Substitutions in a minibinder against a DUF1795 domain-containing protein

The target is a DUF1795 domain-containing protein from Microcoleaceae.

Target sequence: MKKFLTILASTIAIATPTLFVDHTTLLAQAQTQESQLKTHAIGNLTFKAPRNWLENPRGASANSLHLHNKKFPDRGGGFAPKGLIRVLATISEENLETAMKPSSREIPKTTIKTERLTINGKKAVRLYESYDDGFPAGIVTYVATGKKETIMLQTLYSDSDTEKQVQQIQDSIRITK

Starting binder sequence: MKKLLKLKEQNGIYLLLYINDKGEEIHAQAFLQSDGSFRYHSQDSDSKTVTKEEFEEFLKSLE

Predicted structure:
């Protein structure tokens, strides 16, 4: 990333995107948006999210990855702050059906929609979910990456303005050989 | 006997529980968009974008 991004980042929050080094602001924004994505990997699953998102090292391991677009409150309350997005990715040594089973440790959830799909030749299930506490909404994709291996990508979000971005993250899921 | 059982709103996300035409309990979500329309997901229909007026008319139909 070029250092010009620092100047532009300081002005984006105030208004519309502003002057870039070059005089073609609209073209620069299109190029900058694509280059502002980072590919994340867990096992053979990849997805894309903005480069400036924060990785939570406390949840990171060989089998888990945690991202969020803003700093999490130190003492988590009942509800997620406005605009917060949380990404959790995990590897389970379970088949798809077992990995999808509700557990007593989960926050109670309601499945609104279930999509069955194939991602790079692998069977996958995407759930559109509602929750009564914390984040109001989430999209969760489970991918059968092996006979007894499932990778889950969960995106939780707290307002409607972020729904499209969450969908884009989910749509970016790929399985590599 | 359609009937709205629960409606909850948080940051432009509407969570609904209602009884549909078949007497079934249905959960749904609506996401307010910047143009005033709603993206709508429901257990009993395909996902779609609806106008504000269509969404309000739908809610009225559940009274």
């Amino acid at each position: 990333m070029k250092k010009f991004l620092t100047i532009l980042a300081s002005t984006i929050a105030i208004a519309t995107p502003t002057l870039f080094v070059d005089h073609t602001t609209l073209l620069a924004q299109a190029q900058t948006q694509e280059s502002q994505l980072k590919t994340h990997a867990i096992g053979n699953l990849t997805f894309k999210a903005p480069r400036n998102w924060l990785e939570n090292p406390r949840g990171a391991s060989a089998n888990s990855l945690h991202l969020h677009n803003k700093k999490f409150p130190d003492r988590g309350g009942g509800f997620a702050p406005k605009g917060l997005i949380r990404v959790l990715a995990t590897i389970s040594e379970e088949n798809l059906e077992t990995a999808m089973k509700p557990s007593s440790r989960e926050i109670p959830k309601t499945t609104i929609k279930t999509e069955r799909l194939t991602i790079n030749g692998k069977k996958a299930v995407r759930l559109y979910e509602s929750y009564d506490d914390g984040f109001p909404a989430g999209i969760v994709t489970y991918v059968a990456t092996g006979k007894k291996e499932t990778i889950m990508l969960q995106t939780l979000y707290s307002d409607s303005d972020t729904e499209k971005q969450v969908q884009q993250i989910q749509d970016s899921i790929r399985i590599t050989k | 006997m359609k009937k709205l059982l629960k409606l909850k709103e948080q940051n432009g996300i509407y969570l609904l529980l209602y009884i549909n035409d078949k007497g079934e309990e249905i959960h749904a979500q609506a996401f307010l968009q910047s143009d005033g329309s709603f993206r709508y997901h429901s257990q009993d229909s395909d996902s779609k974008t609806v106008t504000k007026e269509e969404f309000e008319e739908f809610l009225k139909s559940l009274e």

No experiment stands behind the structures or binding outcomes described here; all are computed predictions.

Step 1 makes three substitutions in the binder: N11K, R39Y and S42Y. The variant's predicted grip on the target is far looser than before. In the parent sequence, loop residue Asn11 lies against target Lys82 and Asp159 and hydrogen-bonds to the backbones of Ser158 and Ser160. Binder Arg39 forms a salt bridge with target Glu163, and the backbone of binder Ser42 bonds to target Lys113. The variant cannot be placed reliably, and no single substitution can be blamed. All three are dropped.

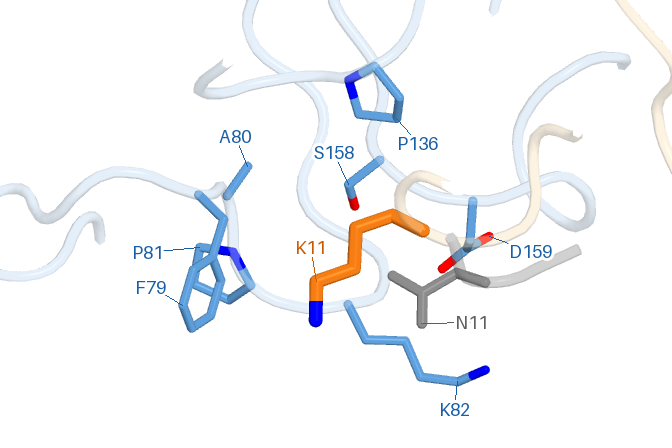
N11K, overlaid on the earlier pose near target Lys82, Ser158 and Asp159, with the old side chain gray, the new one orange and target residues blue. These views use one predicted model apiece and draw its polar contacts as dashes; a bond that most other predictions lack is treated as absent in the text.

Step 2 is Q29L, on the binder's third strand. This variant is expected to bind less avidly than the parent sequence. Gln29 rests on target Ile112 and hydrogen-bonds to target Ser130 and the Glu129 backbone. Leucine touches Ile112 and Ser130, but its hydrocarbon side chain can make neither bond, and its packing may not make up the difference. Gln29 stays.

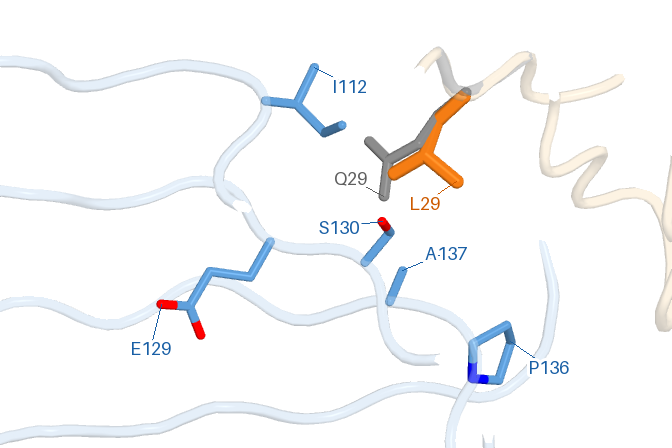
Q29L near target Ile112, Glu129 and Ser130, with the old binder overlaid on the new pose.

Step 3 is on the second strand. With L15W in place, the modelled binder plausibly binds worse. Leu15 only grazes target Ser130, Tyr131 and Pro136, whereas tryptophan presses against Ser130 and hydrogen-bonds to it. Meanwhile binder Gln29 loses its own bond to Ser130, and binder Ser42 its bond to target Lys113. The bulky indole may disturb more than it adds. Leu15 stays.

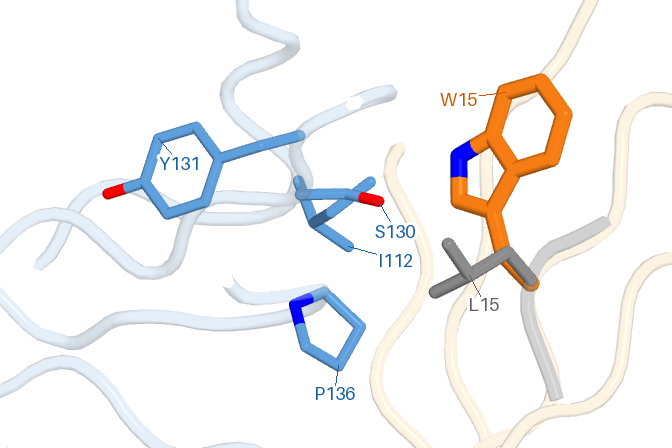
L15W beside target Ser130, Tyr131 and Pro136.

Step 4, N11L, draws a predicted call of worse. Leucine is close to asparagine in size but lacks the amide that can bond to the backbone of target Ser158. That suggests a need for polar chemistry in this binder loop, although the variant's position is too uncertain to show new contacts. The substitution is dropped.

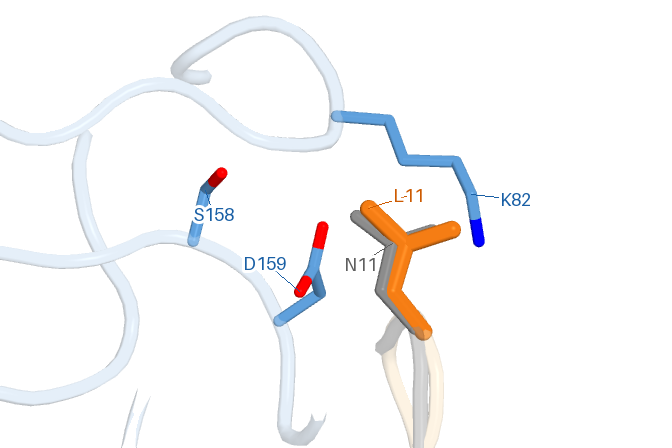
N11L, overlaid on the earlier pose near target Lys82, Ser158 and Asp159.

Step 5 is N11T, and this variant's computed grip is far looser than the parent's. Threonine can hydrogen-bond, but it is shorter and branches next to the backbone. Again no dependable binding geometry emerges. Polarity alone seems insufficient, and the target loop around Ser158 and Asp159 probably suits the particular reach and shape of asparagine. Asn11 stays.

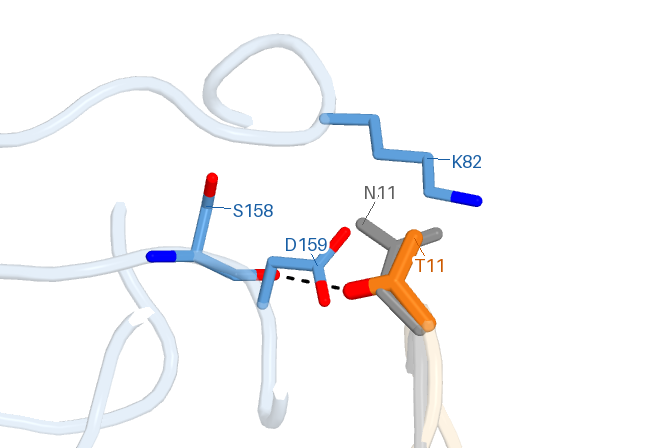
N11T beside target Lys82, Ser158 and Asp159.

Step 6 is Q29I, which is predicted to bind about as well as the parent sequence. Isoleucine keeps the contact with target Ile112 and gives up the bonds to Glu129 and Ser130. Those bonds therefore look dispensable, and their loss cannot alone account for step 2. The contacts do not explain why isoleucine fares better than leucine. The parent is unchanged.

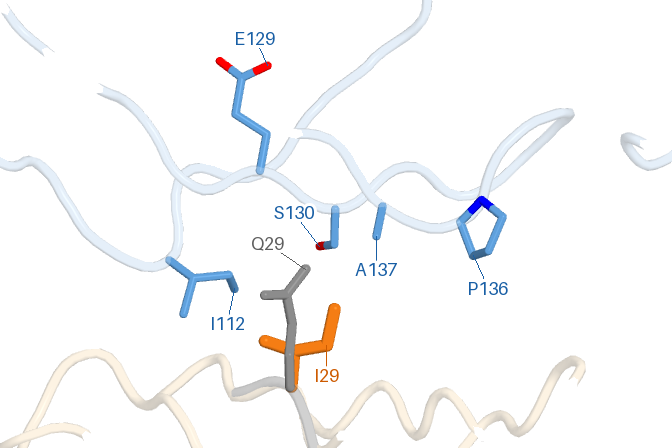
Q29I beside target Ile112, Glu129 and Ser130.

Step 7 is Q10D, on the first strand, and the computed call is worse. Gln10 lies against target Pro136, while the aspartate variant finds no convincing placement. A shorter, charged side chain may cover the proline ring poorly, and it could be repelled by the acidic residues in this part of the target. Gln10 stays.

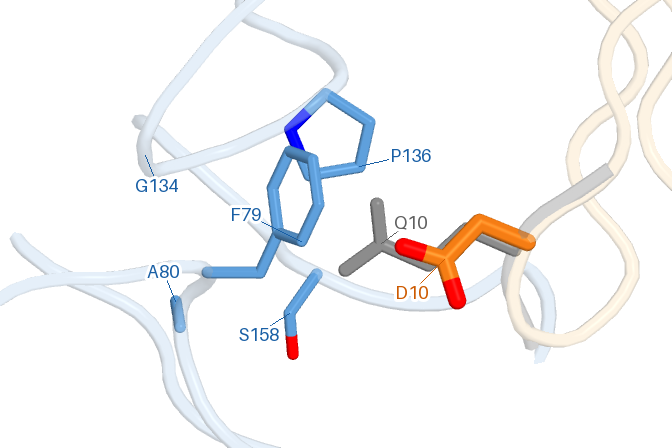
Q10D near target Phe79, Gly134 and Pro136.

Step 8 combines L15Y, Q29D and S47A. With these in place, the binder plausibly binds worse in the prediction. Tyr15 makes fuller contact with target Ser130 than leucine does. Asp29 still touches target Ile112 but lacks glutamine's hydrogen bonds, and Ala47, like the serine it replaces, only brushes target Lys113. Binder Lys8 shifts into a salt bridge with target Asp132, while binder Ser42 and Ser45 lose their backbone bonds to Lys113. The effects cannot be separated, and nothing is kept.

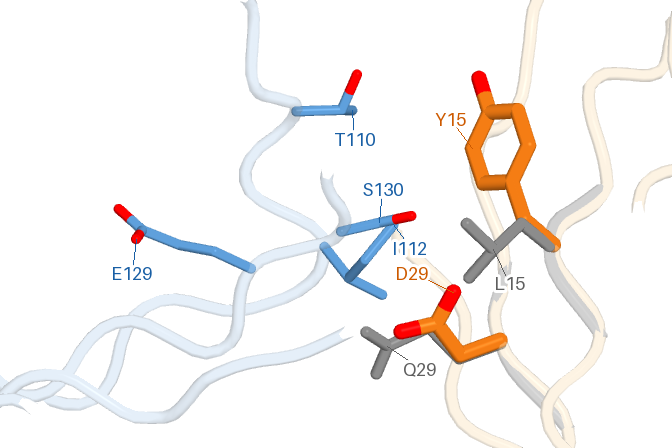
Q29D and L15Y near target Ile112, Glu129 and Ser130, with the old binder overlaid on the new pose.

Step 9 is F31L, on the third strand. The variant's predicted grip is tighter than before. Phe31 sits against target Tyr157, Ser160 and Glu163, and leucine retains Tyr157 and Glu163. Elsewhere, binder Leu15 settles onto target Ser130 and binder His41 onto target Tyr128, though binder Arg39 loses its salt bridge to Glu163. The smaller hydrophobic side chain may let the neighbouring strands seat more closely. F31L enters the parent sequence.

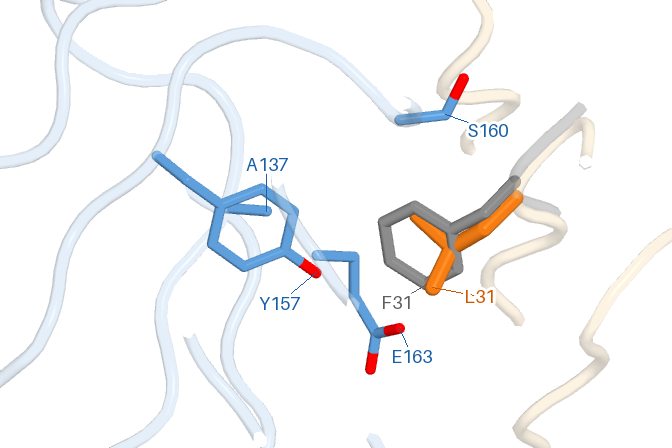
F31L beside target Tyr157, Ser160 and Glu163.

Step 10 is K8E, a charge reversal on the first strand, and it is expected to bind about as well as the parent sequence. In this parent, Lys8 only skims target Asp132, so there is probably little to lose. Glutamate makes no lasting contact, and binder Ser42 loses its backbone bond to target Lys113 without evident cost. Lys8 stays.

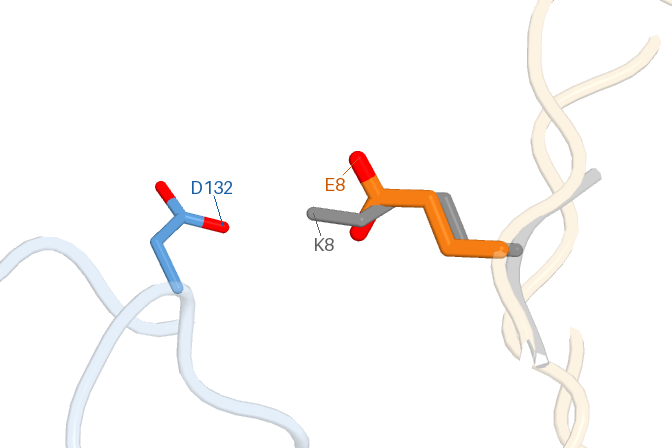
K8E near target Asp132.

Step 11 combines Q29E, L32M and S45E. With all three in place, modelled binding is plausibly far worse. Glu29 stays on target Ile112 but loses the bond to the Glu129 backbone, and Met32 preserves the backbone bond to target Ser160. Glu45 loses serine's hold on target Lys113, as does binder Ser42, and binder Ile13 leaves target Pro136. A carboxylate cannot donate a hydrogen bond and may be costly to bury at position 29, but its share of the damage is unknown. The set is dropped.

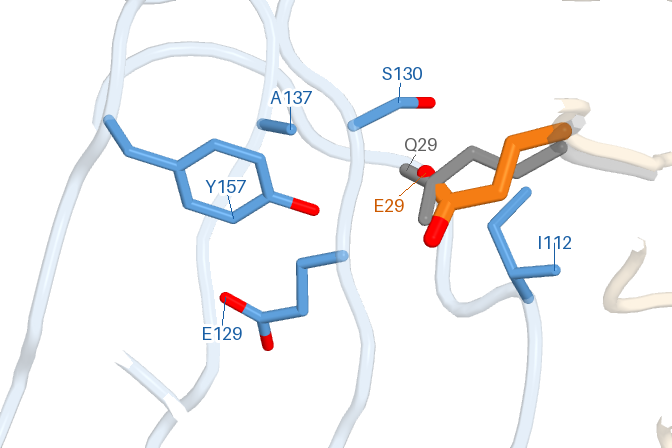
Q29E beside target Ile112, Glu129 and Ser130.

Step 12, H41Y on the fourth strand, draws a predicted call of better. His41 lies against target Tyr128. Tyrosine keeps that contact and adds a hydrogen bond to target Glu163, and this extra reach of its hydroxyl is a likely source of the gain. Binder Ser47 now bonds to target Lys113 in place of Ser42 and Ser45, and binder Leu31 slips off target Tyr157. H41Y joins F31L in the parent sequence.

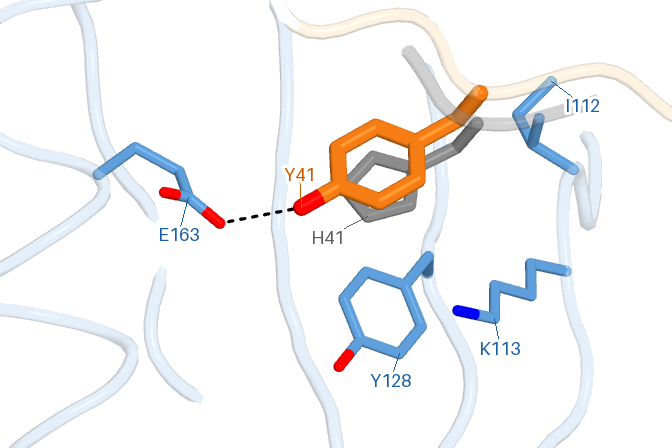
H41Y beside target Lys113, Tyr128 and Glu163.

Step 13 combines Q10N, Q29L and L32D. The computed grip is no tighter or looser than before. Asn10 touches target Phe79 and Pro136, as glutamine does in this parent. Leu29 stays on target Ile112 and exchanges glutamine's hydrogen bonds for contact with target Ala137, while Asp32 retains the backbone bond to target Ser160. The earlier penalty for Q29L is absent or offset here. None of the three is carried forward from this step.

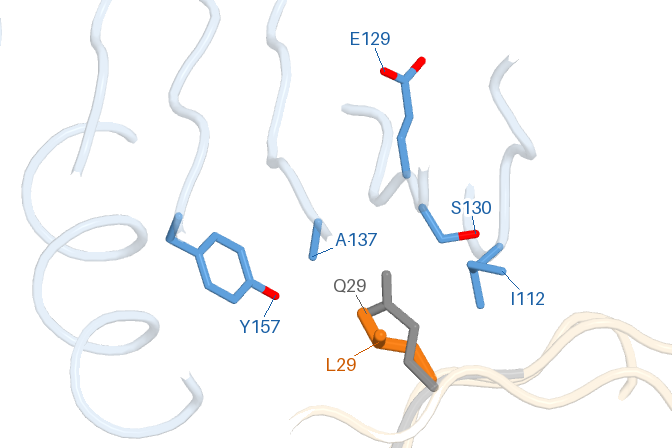
Q29L near target Ile112, Ser130 and Ala137.

Step 14 is L32D alone, predicted to bind about as avidly as the parent sequence. This third-strand position bonds to target Ser160 through its backbone both before and after, which probably explains why such a different side chain is tolerated. New contacts from binder Lys8 to target Phe79 and from binder Leu31 to Ser160 bring no clear benefit. The parent is unchanged.

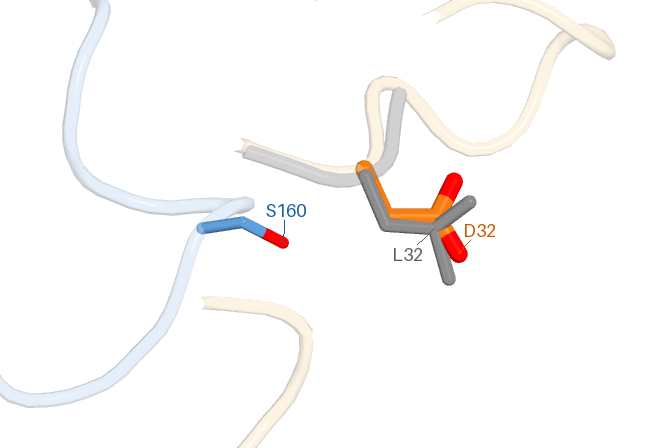
L32D beside target Ser160.

Step 15 is in the loop after the fourth strand. With Q43L in place, the modelled binder plausibly binds worse. Gln43 leans on target Ile112 and hydrogen-bonds to the Thr111 backbone, whereas leucine has only a backbone-to-backbone bond with Ile112. Binder Gln29 and Ser47 also lose their bonds to target Ser130 and Lys113. Gains elsewhere, including a salt bridge from binder Lys8 to target Asp132, apparently do not compensate. The amide may help align this edge of the interface, and Gln43 stays.

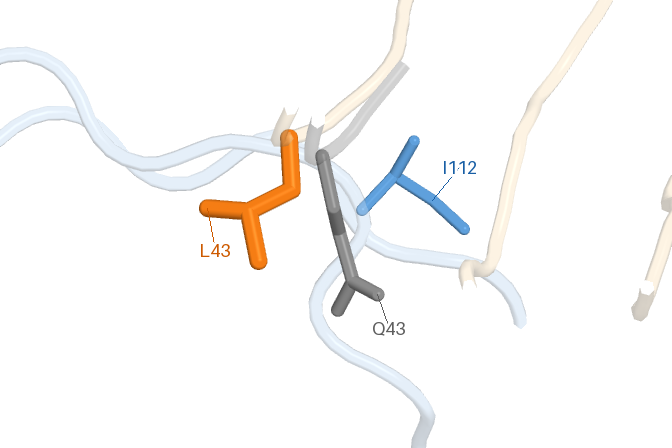
Q43L beside target Ile112, with the old binder overlaid on the new pose.

Step 16 combines L15A, Q29L and L32D, and the computed call is better. Ala15 gives up the contact with target Ser130, Leu29 keeps target Ile112 without glutamine's hydrogen bonds, and Asp32 keeps its backbone bond to target Ser160. The gains lie elsewhere: binder Ile13 meets target Ala137, binder Leu31 meets Ser160, and binder Ser34 hydrogen-bonds to target Asp161. Comparison with step 13 suggests that a smaller residue 15 makes room for closer seating, but that variant also carries Q10N, so L15A is not isolated. All three are kept.

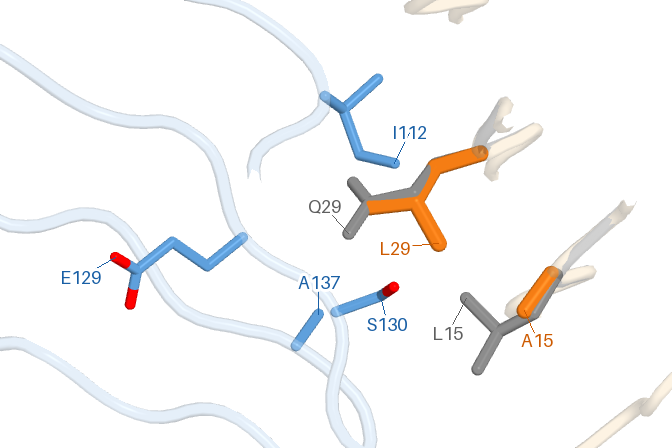
Q29L and L15A near target Ile112, Ser130 and Ala137, with the old binder overlaid on the new pose.

The best design carries L15A, Q29L, F31L, L32D and H41Y. It is predicted to bind far better than the starting sequence, with a confidently modelled interface.

Final binder sequence: MKKLLKLKEQNGIYALLYINDKGEEIHALALDQSDGSFRYYSQDSDSKTVTKEEFEEFLKSLE

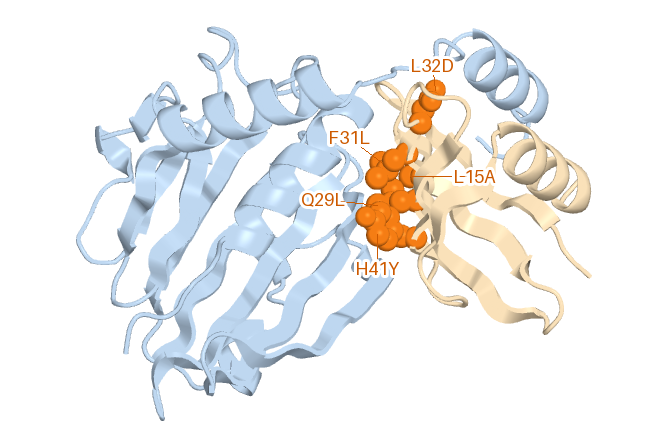
The final complex, with the target pale blue, the binder pale orange and side chains that differ from the start as orange spheres.

The predictions favor a binder with asparagine at position 11, against target Ser158 to Ser160, and glutamine at 43, against target Thr111 and Ile112. A neutral amide at 10 suits target Phe79 and Pro136. Binder Ile13, never varied, provides broad packing nearby, and the backbones of binder residues 42 and 45 hold target Lys113 in the final model. Leucine is preferred to phenylalanine at 31, and tyrosine at 41 spans target Tyr128 and Glu163. Position 29 needs to cover target Ile112: glutamine and isoleucine both serve, while leucine is favored only alongside Ala15 and Asp32 in the later background. Positions 8 and 32 tolerate a negative charge.

The predictions argue against replacing binder Asn11, and against aspartate at 10, tryptophan at 15 or leucine at 43. Tyrosine at 15 and acidic residues at 29 or 45 also look unfavorable, although they appear only in combination with other substitutions.